Side chains at the interface between an antibody Fv and Importin-4

The target is Importin-4 from Clupeocephala, a large group of bony fishes; the sequence shown may be a single domain of the protein. Importins carry cargo proteins into the cell nucleus. The binder is an antibody Fv, with a heavy variable chain (HC) and a light variable chain (LC). Residues are numbered sequentially along each chain as shown, not by an antibody numbering scheme.

Target sequence: MTEELELILSQLTQPDNAVIQQATVQLKQAFKDPAIIPALCAVMSGSQNPQIRQSAAVMLRLRVKKHWKKINPNDRESLKTVVLQAFMQETEHTVQHSLSQLCAMMVKHETPDRWPDLLQLLNQATKSSNPHDRQVGLCC

Starting design, heavy chain then light chain: VH: EVQLQQSGPELVKPGASVKMSCKASGYNFNDGFMNWVKQSHGKSLEWIGRIVVQTGDPFYNQKFKGKATLTVDKSSRTAHMELRSLTSADSALYFCVRLGSLGGDDKAYWGQGTTVTVSS VL: DILLTQSPAILSVSPGERVSFSCRASQSILNLLHWYQQRTNGSPRLVIKYATTLESGIPSRFSGSGSGTDFTLSINSVESEDIADYYCQQSWSKPRTFGGGTKLEIK

The two are predicted to dock like this:
Amino acid sequence: MTEELELILSQLTQPDNAVIQQATVQLKQAFKDPAIIPALCAVMSGSQNPQIRQSAAVMLRLRVKKHWKKINPNDRESLKTVVLQAFMQETEHTVQHSLSQLCAMMVKHETPDRWPDLLQLLNQATKSSNPHDRQVGLCC
Amino acid sequence: EVQLQQSGPELVKPGASVKMSCKASGYNFNDGFMNWVKQSHGKSLEWIGRIVVQTGDPFYNQKFKGKATLTVDKSSRTAHMELRSLTSADSALYFCVRLGSLGGDDKAYWGQGTTVTVSS
Amino acid sequence: DILLTQSPAILSVSPGERVSFSCRASQSILNLLHWYQQRTNGSPRLVIKYATTLESGIPSRFSGSGSGTDFTLSINSVESEDIADYYCQQSWSKPRTFGGGTKLEIK
Repeated sequence: MTEELELILSQLTQPDNAVIQQATVQLKQAFKDPAIIPALCAVMSGSQNPQIRQSAAVMLRLRVKKHWKKINPNDRESLKTVVLQAFMQETEHTVQHSLSQLCAMMVKHETPDRWPDLLQLLNQATKSSNPHDRQVGLCC
Repeated sequence: EVQLQQSGPELVKPGASVKMSCKASGYNFNDGFMNWVKQSHGKSLEWIGRIVVQTGDPFYNQKFKGKATLTVDKSSRTAHMELRSLTSADSALYFCVRLGSLGGDDKAYWGQGTTVTVSS
Repeated sequence: DILLTQSPAILSVSPGERVSFSCRASQSILNLLHWYQQRTNGSPRLVIKYATTLESGIPSRFSGSGSGTDFTLSINSVESEDIADYYCQQSWSKPRTFGGGTKLEIK
């Protein structure tokens, strides 16, 4: 459930070691569930807290790094769409940076020609009059 | 065996309040959320909100803010929903629902429902 | 709020026929779409979770497909016990929302 994951990620930011340890155990169990990937995507795209969106992007990047080939090909295509949309809509710089790292990790598993929408975005971003957009394009 | 046993039917007058209960058994009640769902005319399903059982932290669908109040009593393994300022639009079947947890038991458990009838 | 549109409102089929239920989301929800069965006077019962995963205890004649915005629940050989209302529900965002339902009737 997306709400459970959002709660777990919020608890990891607390200063209390007992809360962090309990949340870490819950997170470890959650990563055994194949629903973790769409739940991370939902939190990354929709949480009102930018720190939680950032955490979801980082966790998703770690999952992609270790388990990309275990993801169903249709789910990989859906994941590309969601990640690109989250990247386009994100306004917080720290979250944008984490999303760019996620994109870079996914590109390492795919040749750039298998993700044409990303190539189009990067080309448009490097030509943008907005300095932030140009920097985002270069970081990918 | 996981069970959610809801309180019996309620016949109430407009303007009154009603508080219904949902008693849980057969699983770790303190882990996760309790959800509440309204079913109007036996068809239309609406999510009212959910409560984090361990902390008592509720979240409401905007449509039900000010109408519904969710609480939980961990010692009796019971969740409650109170509906206030009842009107005929509140006449419905109300379910408590334990949805599966991420990484844990992923089954959904529904109570039998509590019928609320608001008579003029 | 994410709108789920189910069609048709009523499916009427003979025993042994294949039937398909449609659900469309107003935006992409990946595979965070779940299907419920509700028999007359019963509580909803989870049939398919995460668009395609059969819930334990549900007969293998039930299957789910789709991702993003278009989802399908299928029964490959309808039996009389399958007479029920069927609802889709999304868990992408709050508030959680349900489709309007599709009634399955057996001729």

The structures and the changes in binding described here are all computed by a structure prediction model; none is a laboratory measurement.

In the starting model, the Fv sits on a mostly helical surface of the target. Near the target's N-terminus the surface is acidic, and Glu3 forms salt bridges with HC Arg50, LC Lys94 and LC Arg96. HC Phe33, in CDR-H1, lies against Glu3, Glu4 and Leu7. HC Leu102, in CDR-H3, reaches Leu5, Ala30, Asp33, Ala35 and Ile36, while the backbone of its neighbor HC Gly103 hydrogen-bonds to Asp33. On the light-chain side, LC Leu30 in CDR-L1 contacts Pro38, Cys41, Ser78 and Val82, and LC Trp92 in CDR-L3 covers Cys41, Ala42 and Val82. Each variant below is compared with the running best, which at first is this starting design.

The first variant carries two CDR-H1 mutations, HC Asp31 to Ile and HC Phe33 to Leu. The pair is computed to be favorable, and it becomes the running best. Asp31 has no steady target contact, whereas Ile31 rests against Gln22. Leu33 keeps the contacts with Glu3 and Glu4 but not, in this model, the one with Leu7. A hydrogen bond from LC Ser67 to Ser78 also disappears. The gain may come from replacing an idle charge with a side chain that touches the target, but the two mutations are not separated here.

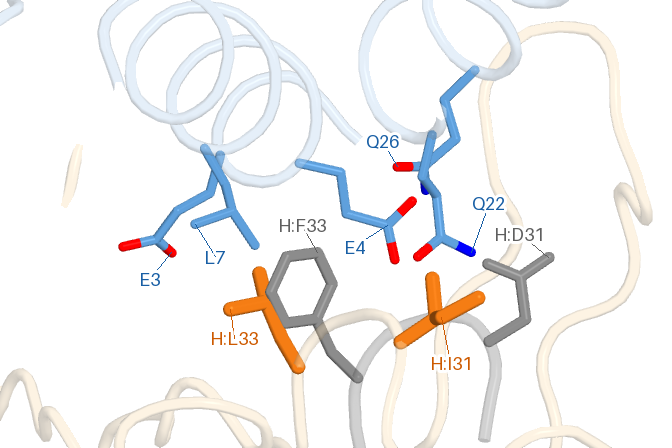
HC Asp31 to Ile and HC Phe33 to Leu near target residues Glu3, Glu4, Leu7, Gln22 and Gln26, with old side chains in gray, new ones in orange and the target's residues in blue. Throughout, dashed lines are the polar contacts of just the one model drawn; only those that persist from model to model count as bonds in the text.

The next variant combines HC Ile31 to Asp with HC Gln54 to Glu, in CDR-H2. It is strongly disfavored by the calculation, so the running best stands. Before the change, Ile31 lies on Gln22 and Gln54 only grazes Gln11. Afterwards the model offers no reliable placement of the Fv, so no new contacts can be read. Two added negative charges facing a target stretch rich in glutamate may be part of the reason, though the pair does not show which mutation matters more.

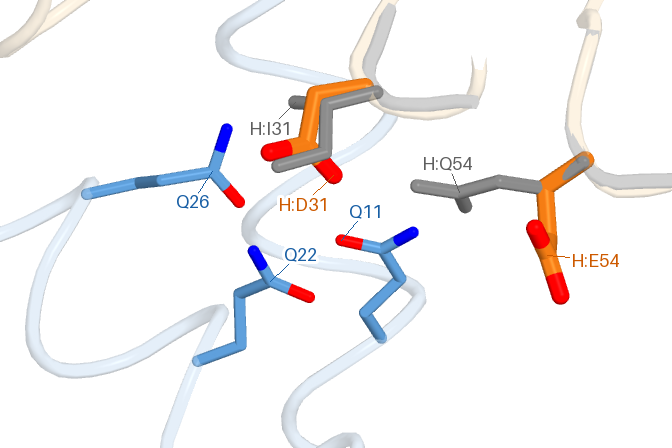
HC Ile31 to Asp and HC Gln54 to Glu, with the variant laid onto the earlier design's pose, near target residues Gln11, Gln22 and Gln26.

In CDR-L3, LC Ser91 to Asp is tested alone. The calculation favors it, and the variant becomes the running best. Ser91 offers Thr2 a single hydrogen bond, made by its own backbone. Asp91 keeps that bond, and its side chain adds hydrogen bonds to Thr2, including one to the Thr2 backbone, as well as direct packing. LC Leu32 also gains contact with Ala39. The likely benefit is a polar side chain long enough to engage Thr2 where serine's does not.

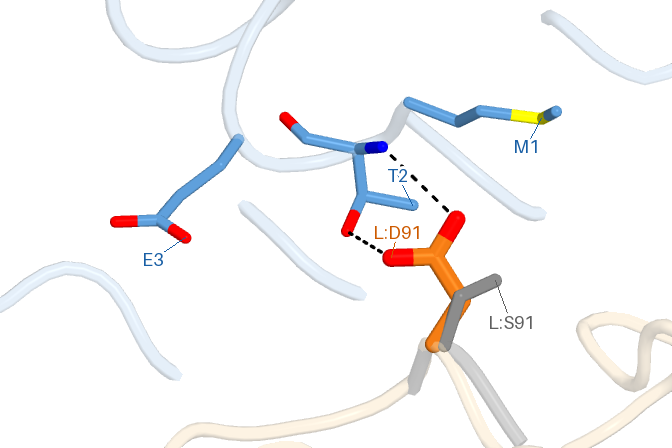
LC Ser91 to Asp near target residues Met1, Thr2 and Glu3.

LC Leu30 to Lys, in CDR-L1, is computed to be strongly unfavorable and is not carried forward. Leu30 fills a largely nonpolar patch formed by Pro38, Cys41, Ser78 and Val82. Lys30 leaves it and makes only slight contact with Ser45, while the whole pose shifts. New contacts appear elsewhere, including a hydrogen bond from HC Asn35 to Glu4, but they do not offset the predicted loss. A charged side chain probably suits this patch poorly.

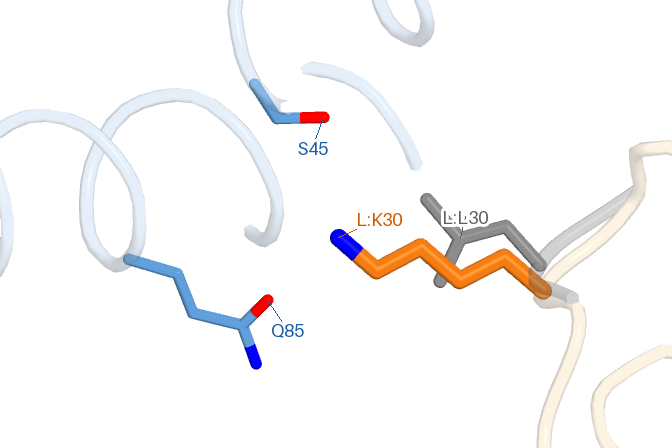
LC Leu30 to Lys near target residues Ser45 and Gln85, with the old binder laid onto the variant's pose.

HC Ser101 to Ala, in CDR-H3, is computed to be neutral, and the running best is kept. Ser101 has only a glancing contact with Gln26; Ala101 has equally light ones with Met1 and Glu4. The backbone of neighboring HC Gly100 gains a hydrogen bond with the backbone of Met1, without a visible benefit. The serine hydroxyl makes no hydrogen bond to the target here, which fits the small effect of removing it.

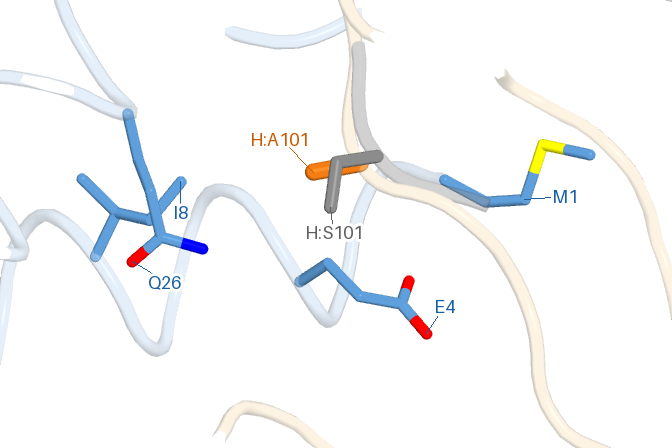
HC Ser101 to Ala near target residues Met1, Glu4, Ile8 and Gln26.

LC Tyr50 to Phe, in CDR-L2, leaves predicted binding about level, so the running best does not change. Both side chains lie against Met1 and Ala35. The mutation removes only a hydroxyl group, and the aromatic ring appears to supply the contact that matters.

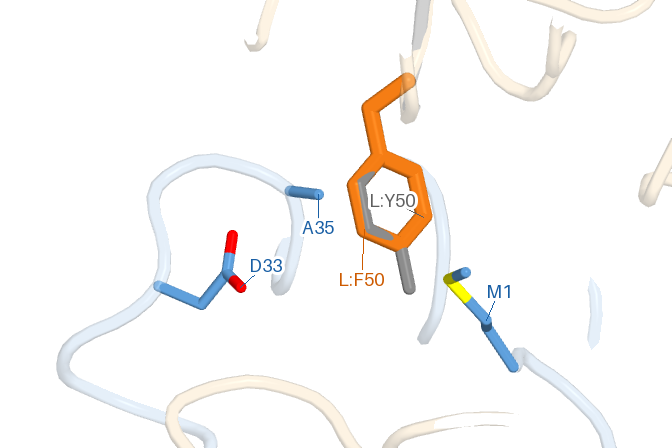
LC Tyr50 to Phe near target residues Met1, Asp33 and Ala35.

The next variant joins HC Leu99 to Ile, in CDR-H3, with LC Leu30 to Glu. The calculation strongly disfavors the pair, and the running best remains in place. Ile99 makes fuller contact with Met1 and Glu4 than Leu99 does. Glu30, however, gives up Pro38, Cys41, Ser78 and Val82 for slight contacts with Ser45 and Gln85. The pose shifts again, and HC Arg50 no longer lies against Glu3. The pair cannot assign the loss to one mutation, but a charge at LC position 30 is a plausible contributor, since lysine alone there gives a similar prediction.

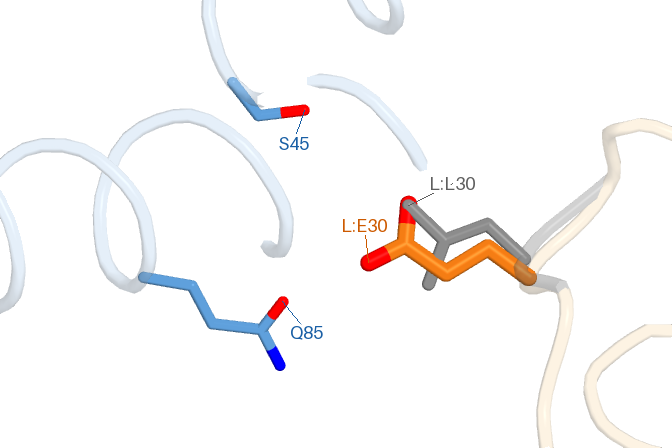
LC Leu30 to Glu near target residues Ser45 and Gln85, with the old binder laid onto the variant's pose.

LC Asn31 to Ile, in CDR-L1, brings no clear change by the calculation and is not adopted. Asn31 touches Pro38; Ile31 touches Pro38 and Ala35. HC Leu99 also gains contact with Met1, and HC Gly100 gains a backbone hydrogen bond with it. The contacts alone do not explain why these additions bring no predicted gain.

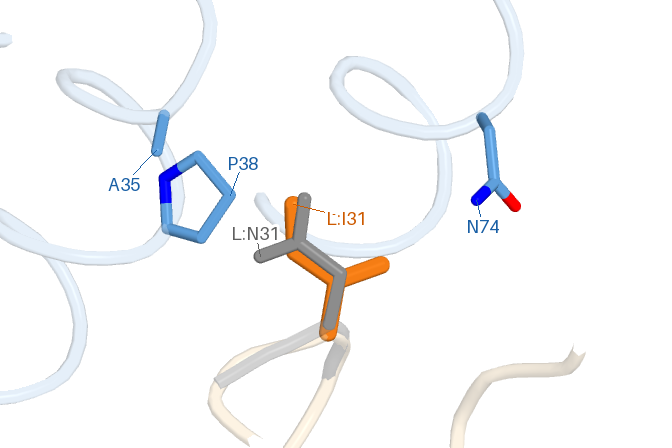
LC Asn31 to Ile near target residues Ala35, Pro38 and Asn74.

HC Leu33 to Arg and HC Gly103 to Ser are tried together. This variant is computed to be strongly unfavorable, leaving the running best as it was. Arg33 gains a salt bridge with Glu3 but loses Leu7. Ser103 gains a hydrogen bond to Glu4 and contact with Gln26, while the backbone hydrogen bond from position 103 to Asp33 is lost. So are the hydrogen bond from HC Gln54 to Gln11 and the contact of LC Leu32 with Thr2. Glu3 already has positively charged partners, so another may add little, but neither mutation can be blamed separately.

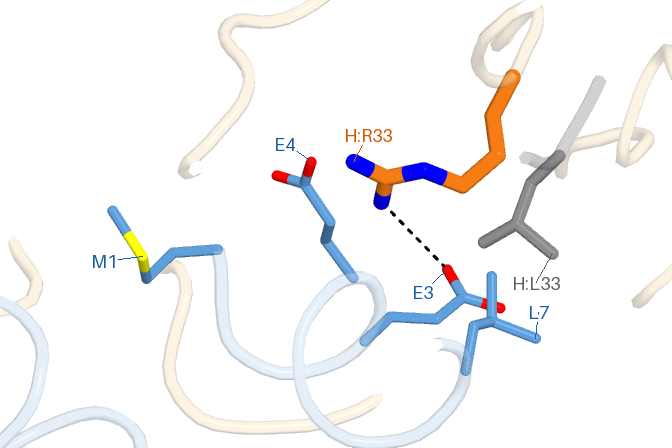
HC Leu33 to Arg near target residues Met1, Glu3, Glu4 and Leu7.

HC Leu33 to Val is then tested by itself. Its computed effect is neutral, and leucine stays in the running best. Leu33 reaches Glu3, Glu4 and Leu7, whereas the shorter Val33 keeps only Glu3. The lost contacts therefore seem to carry little weight in the prediction, and a somewhat smaller nonpolar side chain is tolerated.

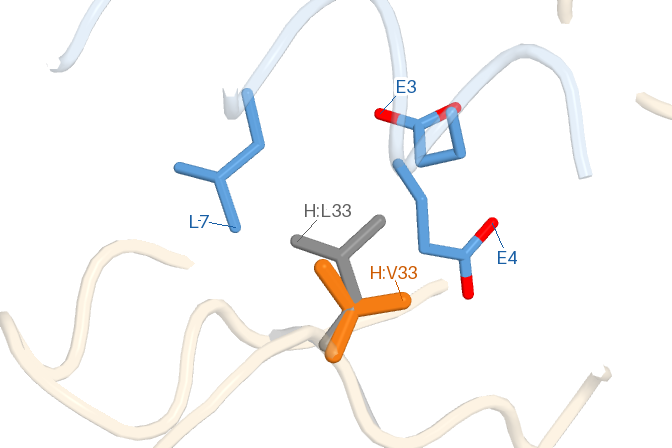
HC Leu33 to Val near target residues Glu3, Glu4 and Leu7.

Another pair combines HC Gly103 to Glu with LC Arg96 to Gln, in CDR-L3. The calculation disfavors it, and the running best is retained. Glu103 makes slight contact with Gln29 and loses the backbone hydrogen bond to Asp33; HC Leu102 also withdraws from Asp33 and Ala35. At LC position 96, arginine makes only slight contact with Thr2 and Glu3 in the running best, and glutamine only grazes Glu3. Placing a negative charge near Asp33 may be unhelpful, but the two mutations remain unseparated.

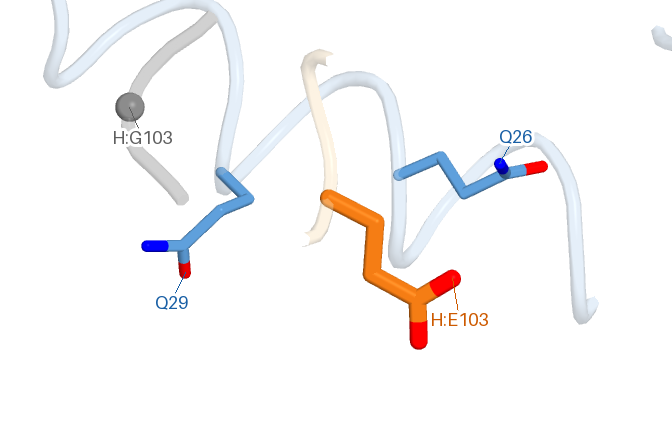
HC Gly103 to Glu near target residues Gln26 and Gln29, with the old binder laid onto the variant's pose.

HC Gln54 to Glu returns, now alongside LC Asp91 to Ser. Together they are strongly disfavored by the calculation, and the running best is unchanged. Glu54 loses the hydrogen bond that Gln54 makes to Gln11. Ser91 keeps its backbone hydrogen bond to Thr2 but lacks the side-chain bonds and packing of Asp91. LC Leu32 also loses Thr2 and Ala39. Losing the aspartate's polar contacts plausibly contributes, though the share due to each mutation is unknown.

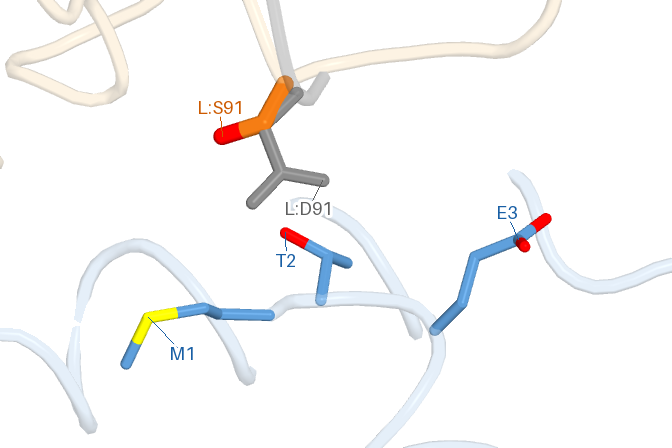
LC Asp91 to Ser near target residues Met1, Thr2 and Glu3.

LC Leu30 to Ser is a single mutation in CDR-L1. It is computed to be strongly unfavorable, so Leu30 stays. Ser30 makes only slight contact with Pro38, Asp75 and Ser78, losing the broad contact with Cys41 and Val82. LC Asn31 also leaves Pro38, and LC Leu32 leaves Ala39. Serine is uncharged, so charge cannot be the whole problem at this position; a small polar side chain probably fills the nonpolar patch too poorly.

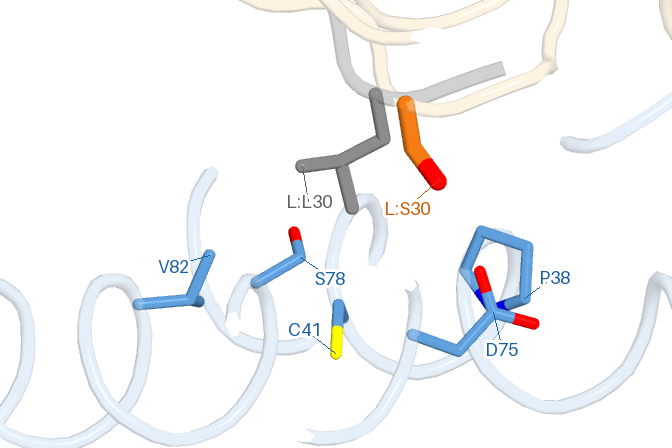
LC Leu30 to Ser near target residues Pro38, Cys41, Asp75, Ser78 and Val82.

LC Leu32 to Ala, also in CDR-L1, is disfavored by the calculation and is not carried forward. Leu32 touches Thr2, Pro38 and Ala39; Ala32 has no steady target contact. LC Leu30 loses Pro38 and Ser78, and LC Trp92 loses Cys41. New contacts, such as HC Ile31 with Gln26 and LC Leu46 with Met1, do not make up for this in the prediction. Alanine is probably too small to fill leucine's place.

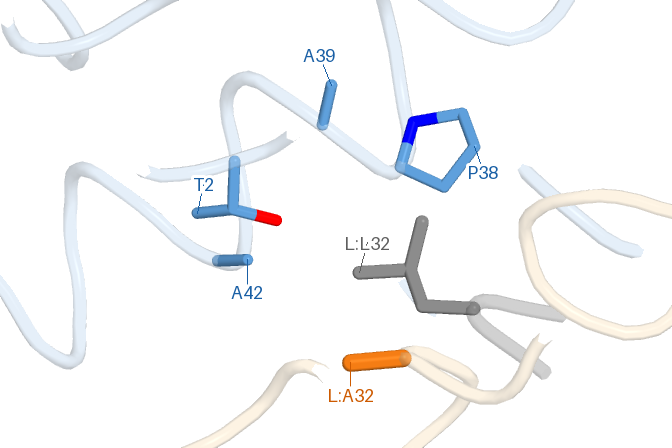
LC Leu32 to Ala near target residues Thr2, Pro38, Ala39 and Ala42.

The overall best is the running best set by LC Ser91 to Asp. It differs from the starting design by HC Asp31 to Ile, HC Phe33 to Leu and LC Ser91 to Asp, and is computed to be strongly favorable relative to that start.

Final design, heavy chain then light chain: VH: EVQLQQSGPELVKPGASVKMSCKASGYNFNIGLMNWVKQSHGKSLEWIGRIVVQTGDPFYNQKFKGKATLTVDKSSRTAHMELRSLTSADSALYFCVRLGSLGGDDKAYWGQGTTVTVSS VL: DILLTQSPAILSVSPGERVSFSCRASQSILNLLHWYQQRTNGSPRLVIKYATTLESGIPSRFSGSGSGTDFTLSINSVESEDIADYYCQQDWSKPRTFGGGTKLEIK

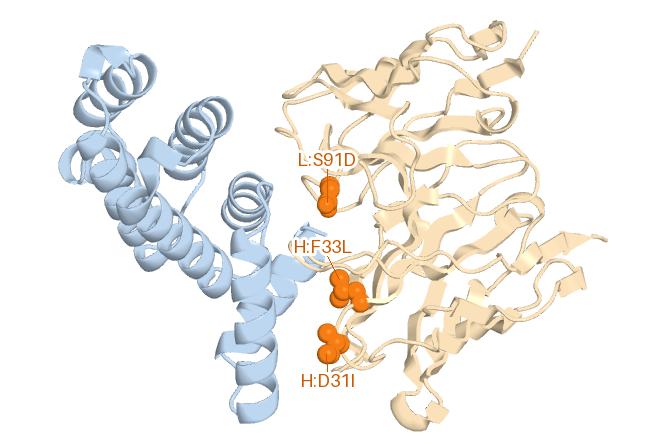
The whole final complex, with the target in pale blue, the binder in pale orange and the side chains that differ from the start as orange spheres.

What this target wants, as far as the predictions show, is a nonpolar light-chain anchor beside polar contacts at its N-terminus. LC position 30 gives the clearest lesson: leucine suits the patch of Pro38, Cys41, Ser78 and Val82, while lysine and serine are each strongly disfavored alone, and glutamate is disfavored in a pair. LC position 32 also favors leucine over alanine. At LC position 91, aspartate is favored over serine for its added contacts with Thr2.

On the heavy chain, position 33 accepts leucine or valine about equally; arginine fares badly, but only alongside a change at Gly103. Isoleucine at position 31 looks useful, yet it is never tested apart from other mutations. Keeping Gln54 and Gly103 is the cautious choice, because every variant that changes either is disfavored, though always in a pair. HC Arg50 and LC Lys94 form salt bridges with Glu3 in the final model and are worth preserving, although neither is tested by mutation. HC Ser101, LC Tyr50 and LC Asn31 tolerate the single changes tried. The predictions favor avoiding charged or small polar side chains at LC position 30, and treating added negative charge near the target's acidic residues with caution.